# Side-chain swaps in a minibinder against a DUF892 protein

The target is a DUF892 family protein from Natrialbaceae.

Target sequence: MTDEPRVPTERERLEAMLVRQYIERLEALDAETERLLESIAETEPFDEPTRARARRHLREIRAQLHPLTLALRDHPHATDELRDST

Starting binder sequence: SRDEEKEREILRMLRRVRRAYYEALALVRLIKRNRGGPPNEELLERAARIIFRLIDLYEVLGRMLERINPEEARRIFEEAERMEEEAERVLREP

Structure prediction before any mutation:
């Protein structure tokens, strides 16, 4: 059997499309959290404990988003389909 | 005025938090629609954590309004309560 390029199954193609949708939504969430961090930094002095609490919540959200986005990009079928698209 | 400018900034941040909340809720709905897809359970768990952190943030920003516009702050707290109820319902359903 020769080493020919593997054609993904229909299930594998559907999974890649789904993972791409997950990544797009996670990136949209991350963009919103980044804008919120900028706004909190630019806003005139809040009560400092309140500002710190808001920033902590945003950092915790990003801590959930970034590892998950990275893991999805390393998914075997999503990586192949994402690189071949366009 | 300075208070009006501060209120406008807080309301703008509240709109962004609400937008992020509905994006996270849409993500949960997408995951539940596609339970056979990877990585389903970890993605759902993290999306749920993000949703509740966003609701917490919504309440924190609402508290910042209390001294400036207490009536609007009350509306924000009531909305946060509805957001929590909605999130719990969406996450609980199969």
């Amino acid at each position: 059997m020769t080493d020919e390029p593997r054609v993904p199954t229909e299930r594998e193609r559907l999974e890649a499309m789904l993972v791409r949708q997950y990544i797009e939504r996670l990136e949209a969430l991350d963009a919103e959290t980044e804008r919120l961090l900028e706004s909190i930094a630019e806003t005139e002095p809040f009560d400092e404990p309140t500002r710190a609490r808001a920033r902590r919540h945003l950092r915790e959200i990003r801590a959930q988003l970034h590892p998950l986005t990275l893991a999805l990009r390393d998914h075997p079928h999503a990586t192949d389909e994402l690189r071949d698209s366009t | 005025s300075r208070d009006e400018e501060k209120e406008r900034e807080i309301l703008r941040m509240l709109r962004r938090v609400r937008r992020a909340y509905y994006e996270a809720l849409a993500l949960v709905r997408l995951i539940k629609r596609n339970r056979g897809g990877p990585p389903n359970e970890e993605l759902l768990e993290r999306a749920a954590r993000i949703i509740f952190r966003l609701i917490d943030l919504y309440e924190v920003l609402g508290r910042m309004l209390e001294r400036i516009n207490p009536e609007e702050a009350r509306r924000i707290f009531e909305e946060a309560e509805r957001m929590e109820e909605e999130a719990e319902r969406v996450l609980r359903e199969p």

However believable they seem, all structures and binding effects here are computed rather than measured.

## V60I

What does V60I do in the binder's second helix? It comes out behind the starting design in the prediction and is dropped. V60 rests against the target's R53 and A54, but the mutant cannot be placed reliably, so contacts do not explain the loss.

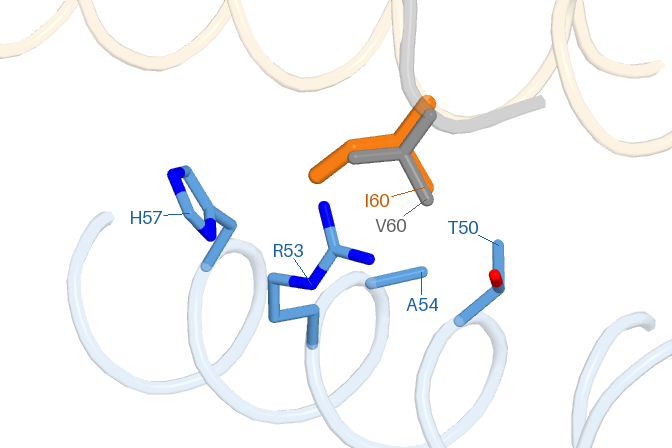
V60I beside target T50, R53, A54 and H57, with the old side chain gray, the new one orange and target residues blue. These views use one predicted model apiece and draw its polar contacts as dashes; only those that persist from model to model count as bonds in the text.

## R53K+V60Y+M64L

How does R53K+V60Y+M64L, all in helix 2, compare with the start? It is predicted to weaken binding greatly and is discarded. Originally, binder R53 forms a salt bridge with target E60, V60 meets target R53 and A54, and M64 lies against target F46 and T50. The mutant has no dependable bound structure, and no single swap can be blamed.

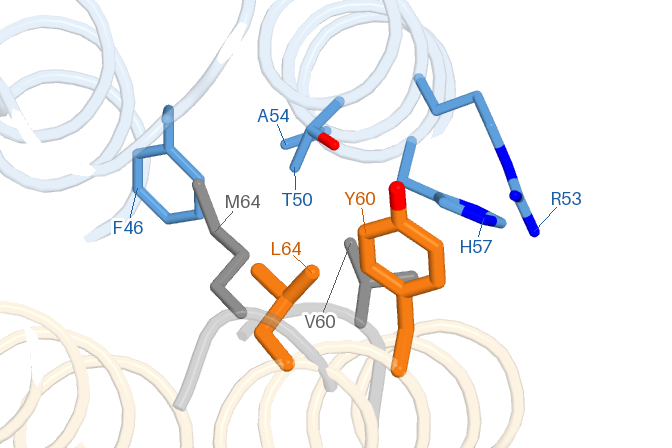
V60Y and M64L near target F46, T50, R53 and A54.

## A20F+L27Y+R49Q

What follows from A20F+L27Y+R49Q? This mutant falls far behind in the prediction, so the start stays. In helix 1, A20 grazes target L29 and E32, while L27 nestles against target Y22, R25 and L26. In helix 2, R49 hydrogen-bonds to target Q64. The new rings may crowd the interface, but the mutant's placement is too uncertain to tell.

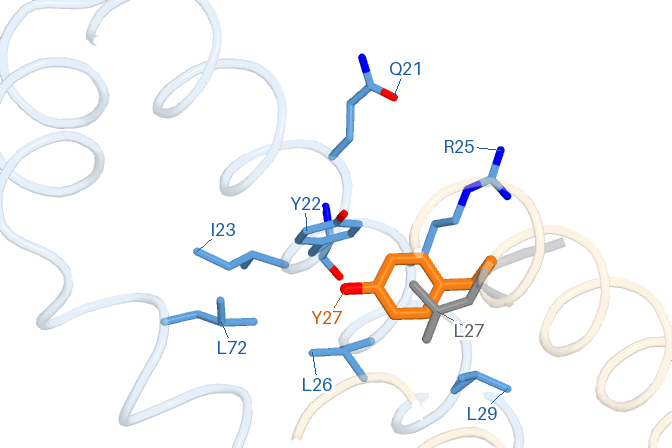
L27Y laid onto the earlier design's pose, near target Y22, R25 and L26.

## M13I

Does M13I in helix 1 change anything? It is predicted to strengthen binding greatly and becomes the best design so far. M13 touches target L36, S39, I40 and F46, whereas I13 keeps S39 and F46 and trades the others for T43. Binder I10 now reaches target P45, and binder R16 hydrogen-bonds to S39, though some helix 1 packing is lost. The shorter, branched side chain may let the helix settle differently.

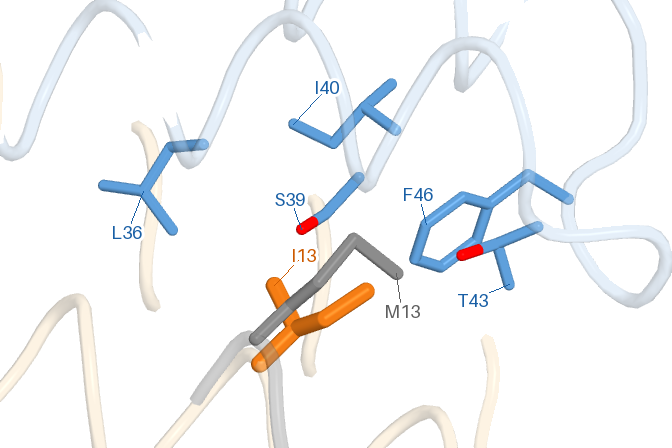
M13I among target L36, S39, I40, T43 and F46.

## N34M

What happens with N34M, in the loop after helix 1? It comes out far ahead in the prediction and joins I13 in the best design so far. N34 meets only target L18, while M34 spreads across L18, V19, Y22 and L72. A flexible, nonpolar side chain probably suits this hydrophobic patch better than a short polar amide.

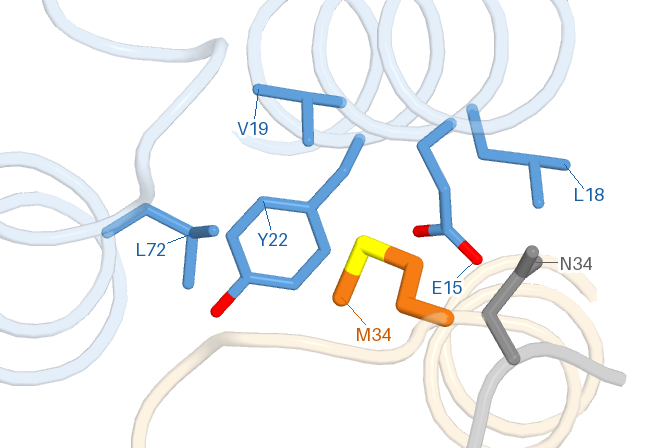
N34M near target L18, V19, Y22 and L72, with the old binder laid onto the new pose.

## R16H

How does R16H in helix 1 fare? It is expected to reduce affinity sharply and is not kept. R16 makes a salt bridge with target E32, lies against L36, and hydrogen-bonds to S39 and the backbone of target R35, despite that residue's like charge. No trustworthy complex emerges with histidine, which is shorter and mostly neutral and probably cannot maintain this network.

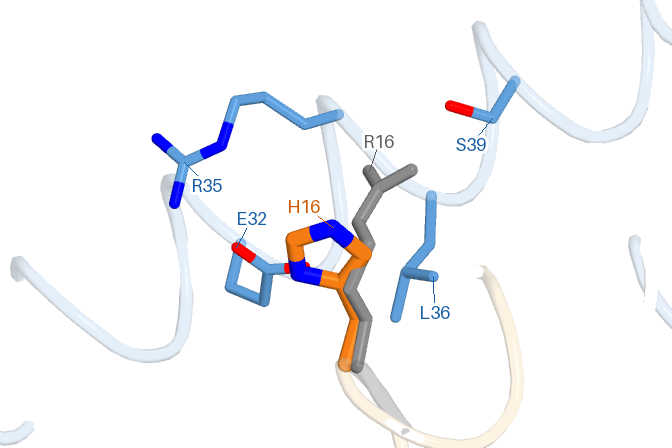
R16H laid onto the earlier design's pose, beside target E32, R35, L36 and S39.

## I10Y+P38G+V60I

Where does I10Y+P38G+V60I land? Far behind the best design so far in the prediction, and it is set aside. Before the swaps, I10 in helix 1 touches target P45, P38 in the loop touches target A71, and V60 touches target R53. The mutant's position is unresolved. Tyrosine's bulk or glycine's flexibility could be responsible, but their effects cannot be separated.

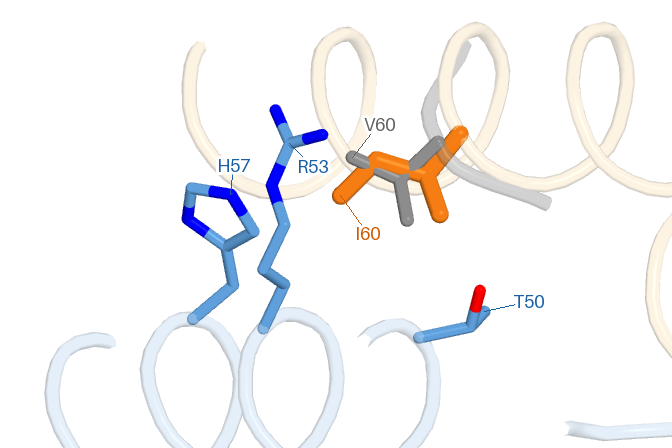
V60I laid onto the earlier design's pose, near target T50, R53 and H57.

## I13P+R16K+L61I

What is the effect of I13P+R16K+L61I? Binding is predicted to weaken severely, so none is adopted. Binder I13 and L61 approach target F46 from different helices, and R16 bonds to target E32 and S39. No convincing arrangement is found for the mutant. Proline may disrupt helix 1, and lysine keeps arginine's charge with less capacity for hydrogen bonding.

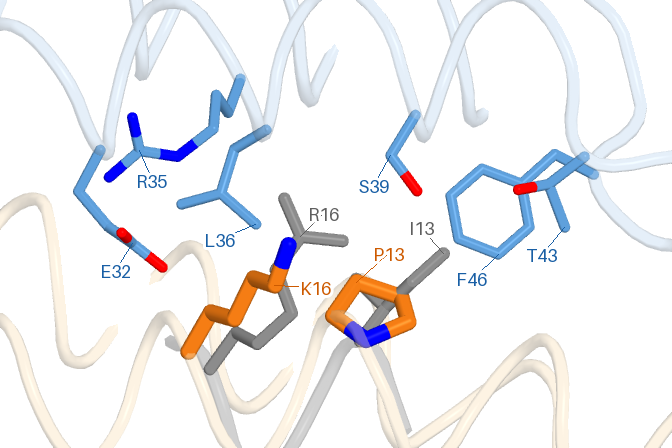
R16K and I13P beside target E32, R35, S39, T43 and F46.

## A24G

Does A24G in helix 1 matter? It is expected to reduce affinity, so alanine stays. A24 only brushes target L29, and glycine makes no lasting contact. Elsewhere, binder M34 loses target L72 while binder E9 gains target T43. Since alanine favors helices much more than glycine does, the cost may lie partly in helix stability.

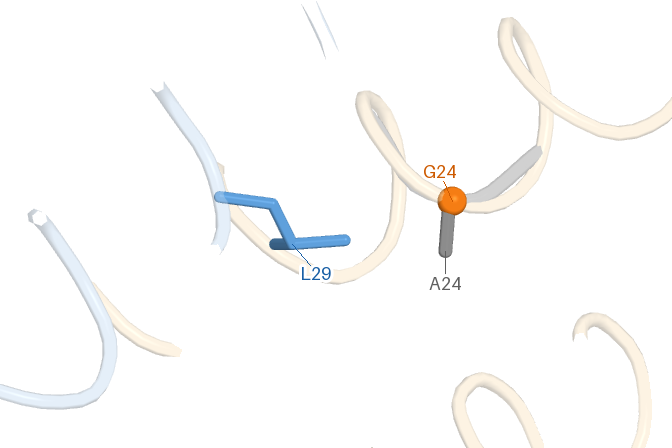
A24G next to target L29.

## V60I with I13 and M34

What does V60I do once the binder carries I13 and M34? It comes out about level in the prediction and is not taken up. Either side chain leans on target R53. Binder R16 loses its hydrogen bonds while helix 1 gains some packing, perhaps an even trade. The same swap falls behind in the starting design, so its effect appears to depend on context.

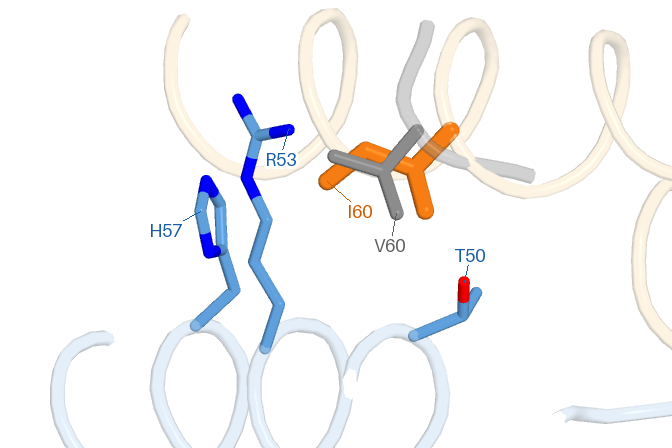
V60I beside target T50, R53 and H57.

## K6R+A26K+D56Q

How does the binder respond to K6R+A26K+D56Q? Predicted affinity hardly moves, and the best design so far is unchanged. Each position keeps its target partner: 6 with P45, 26 with R25 and, in helix 2, 56 with H57. K26 brings a like charge near R25, and binder R2 loses its salt bridge to target E44. These costs may be small or offset.

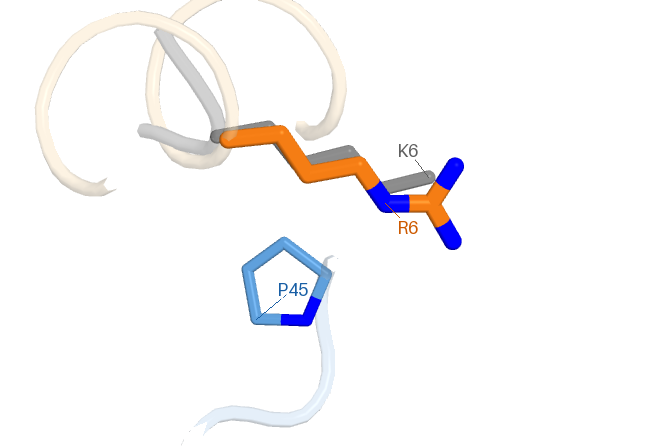
K6R against target P45.

## A26S+L54P+V60A

What comes of A26S+L54P+V60A? A large reduction in affinity is expected, and the mutant is dropped. Binder A26, L54 and V60 ordinarily touch target R25, I61 and R53, respectively, but the new contacts cannot be established. Proline lacks the backbone hydrogen a helix needs, making L54P in helix 2 a plausible but unproven cause.

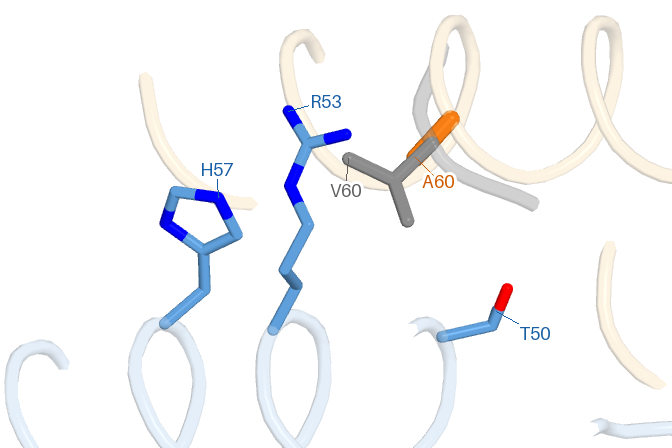
V60A laid onto the earlier design's pose, near target T50, R53 and H57.

## R16M+L27F+R53K

How does R16M+L27F+R53K compare? It trails far behind in the prediction and is rejected. Binder M16 lies along target R35, L36 and S39 but lacks arginine's hydrogen bonds and salt bridge to E32. Binder F27 keeps target Y22 and L26, and K53 gains a salt bridge to target E60. Losing the polar network at 16 would fit the R16H result, though the other swaps may contribute.

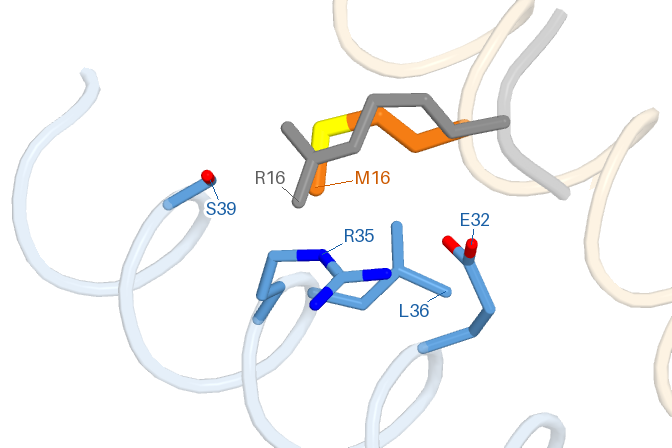
R16M beside target E32, R35, L36 and S39.

## E23A

What does E23A do in helix 1? It is predicted to weaken binding greatly, so glutamate remains. E23 pairs with the positive charge of target R25 and rests on L29, whereas alanine holds no stable contact. Binder M34 also loses target L18 and V19, suggesting that residue 23 helps position the loop farther along.

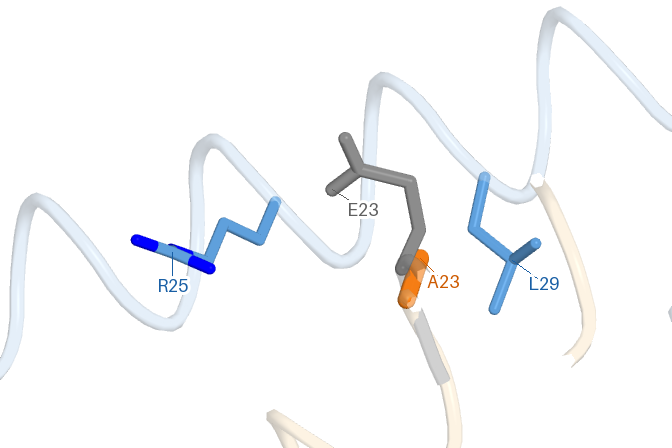
E23A near target R25 and L29.

## K6W+V17F+R53T

What results from K6W+V17F+R53T? The prediction puts it far behind, and it goes no further. The binder shifts on the target. Position 6 moves from target P45 to V19, L72 and H75, position 17 from L36 to Y22, L26, L65 and L68, and position 53 from E60 and I61 to L29. The aromatic rings find hydrophobic partners, but apparently at the expense of a better overall fit.

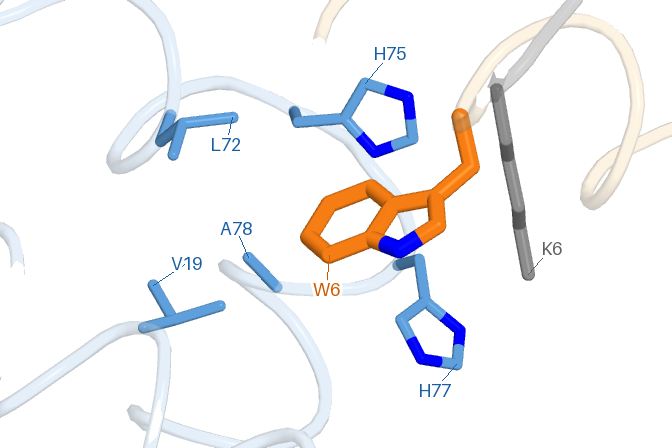
K6W near target V19, L72 and H75, with the old binder laid onto the new pose.

## K6N+I13M+M64V

Where does K6N+I13M+M64V land? It is expected to enhance affinity and becomes the best design so far. Binder N6 keeps target P45. The restored M13 holds target T43 and F46 and adds L36, S39 and I40, while V64 keeps F46 and exchanges T50 for P45. Binder R19 gains a salt bridge to target E32 as R16 loses its hydrogen bonds.

Given the earlier gain from M13I, the preferred residue at 13 may depend on its neighbors, or the other swaps may outweigh a cost of reverting.

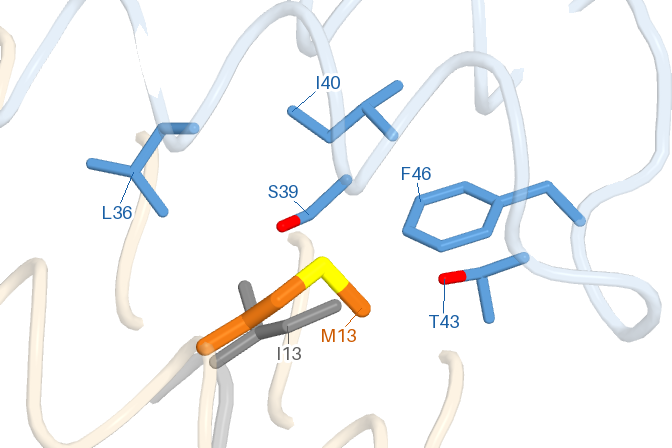
I13M among target L36, S39, I40, T43 and F46.

## L43K+R46E+I50L

What happens with L43K+R46E+I50L in helix 2? Much weaker binding is predicted, and the swaps are discarded. Binder L43 and R46 cover target L68, R46 also hydrogen-bonds to target Q64, and I50 meets target I61 and Q64. The mutant cannot be seated with any certainty. A new charge and a charge reversal may disturb this largely nonpolar patch.

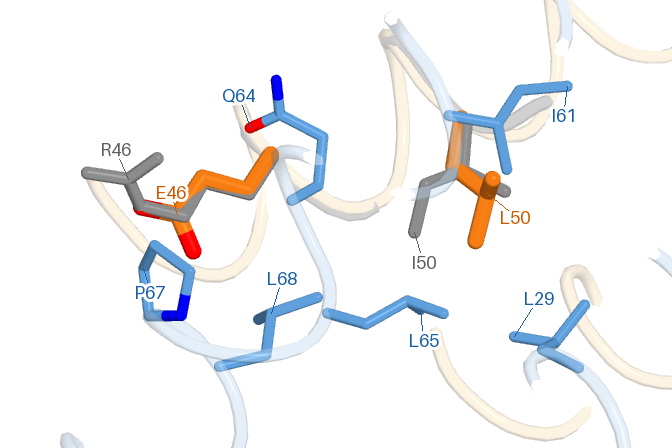
I50L and R46E laid onto the earlier design's pose, near target I61, Q64, P67 and L68.

## E23Q

How does E23Q in helix 1 fare? Predicted binding is about the same, and E23 is retained. Glutamine replaces the salt bridge to target R25 with a hydrogen bond and still touches target A28 and L29. Set beside E23A, this suggests that reach and a polar tip matter more here than charge.

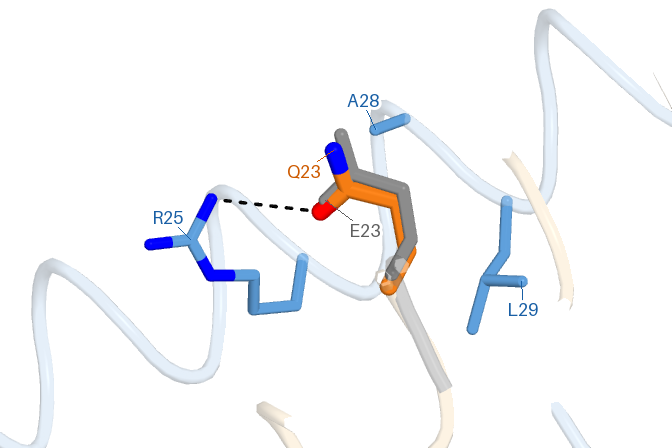
E23Q beside target R25, A28 and L29.

## K6N+N34M+M64V and what the target wants

The best design overall comes from the K6N+I13M+M64V mutant and is far ahead of the start in the prediction. With methionine restored at 13, its net swaps are K6N+N34M+M64V.

Final binder sequence: SRDEENEREILRMLRRVRRAYYEALALVRLIKRMRGGPPNEELLERAARIIFRLIDLYEVLGRVLERINPEEARRIFEEAERMEEEAERVLREP

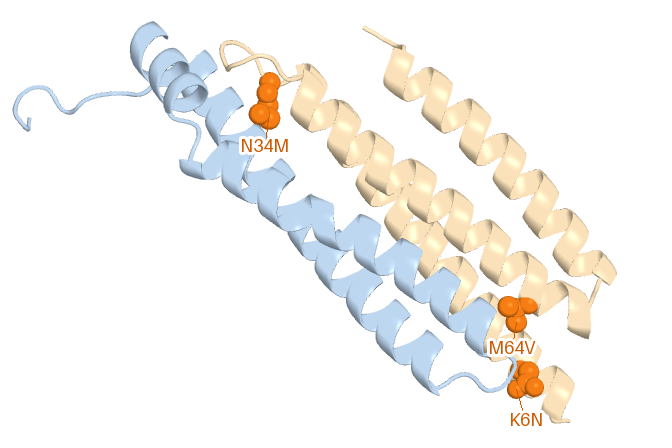
The final complex, with the target pale blue, the binder pale orange and side chains that differ from the start as orange spheres.

The predictions favor nonpolar side chains at both ends of the interface: methionine at binder position 34 against target L18 and Y22, and methionine or isoleucine at 13 near target F46. Binder N6 and V64, beside target P45, are supported only in combination with M13.

Between these ends, they favor arginine at 16 facing target E32, glutamate or glutamine at 23 facing target R25, and alanine over glycine at 24. Helix 2 supplies nonpolar L43, I50, L54 and L57 along the target's A54 to L68 stretch, with arginines reaching target E60 and Q64, though none of these is tested alone.

The predictions disfavor histidine at 16 and alanine at 23. On the less direct evidence of combined swaps, they also argue against prolines within helices, several new aromatic rings at once, and altered charges beside target L68.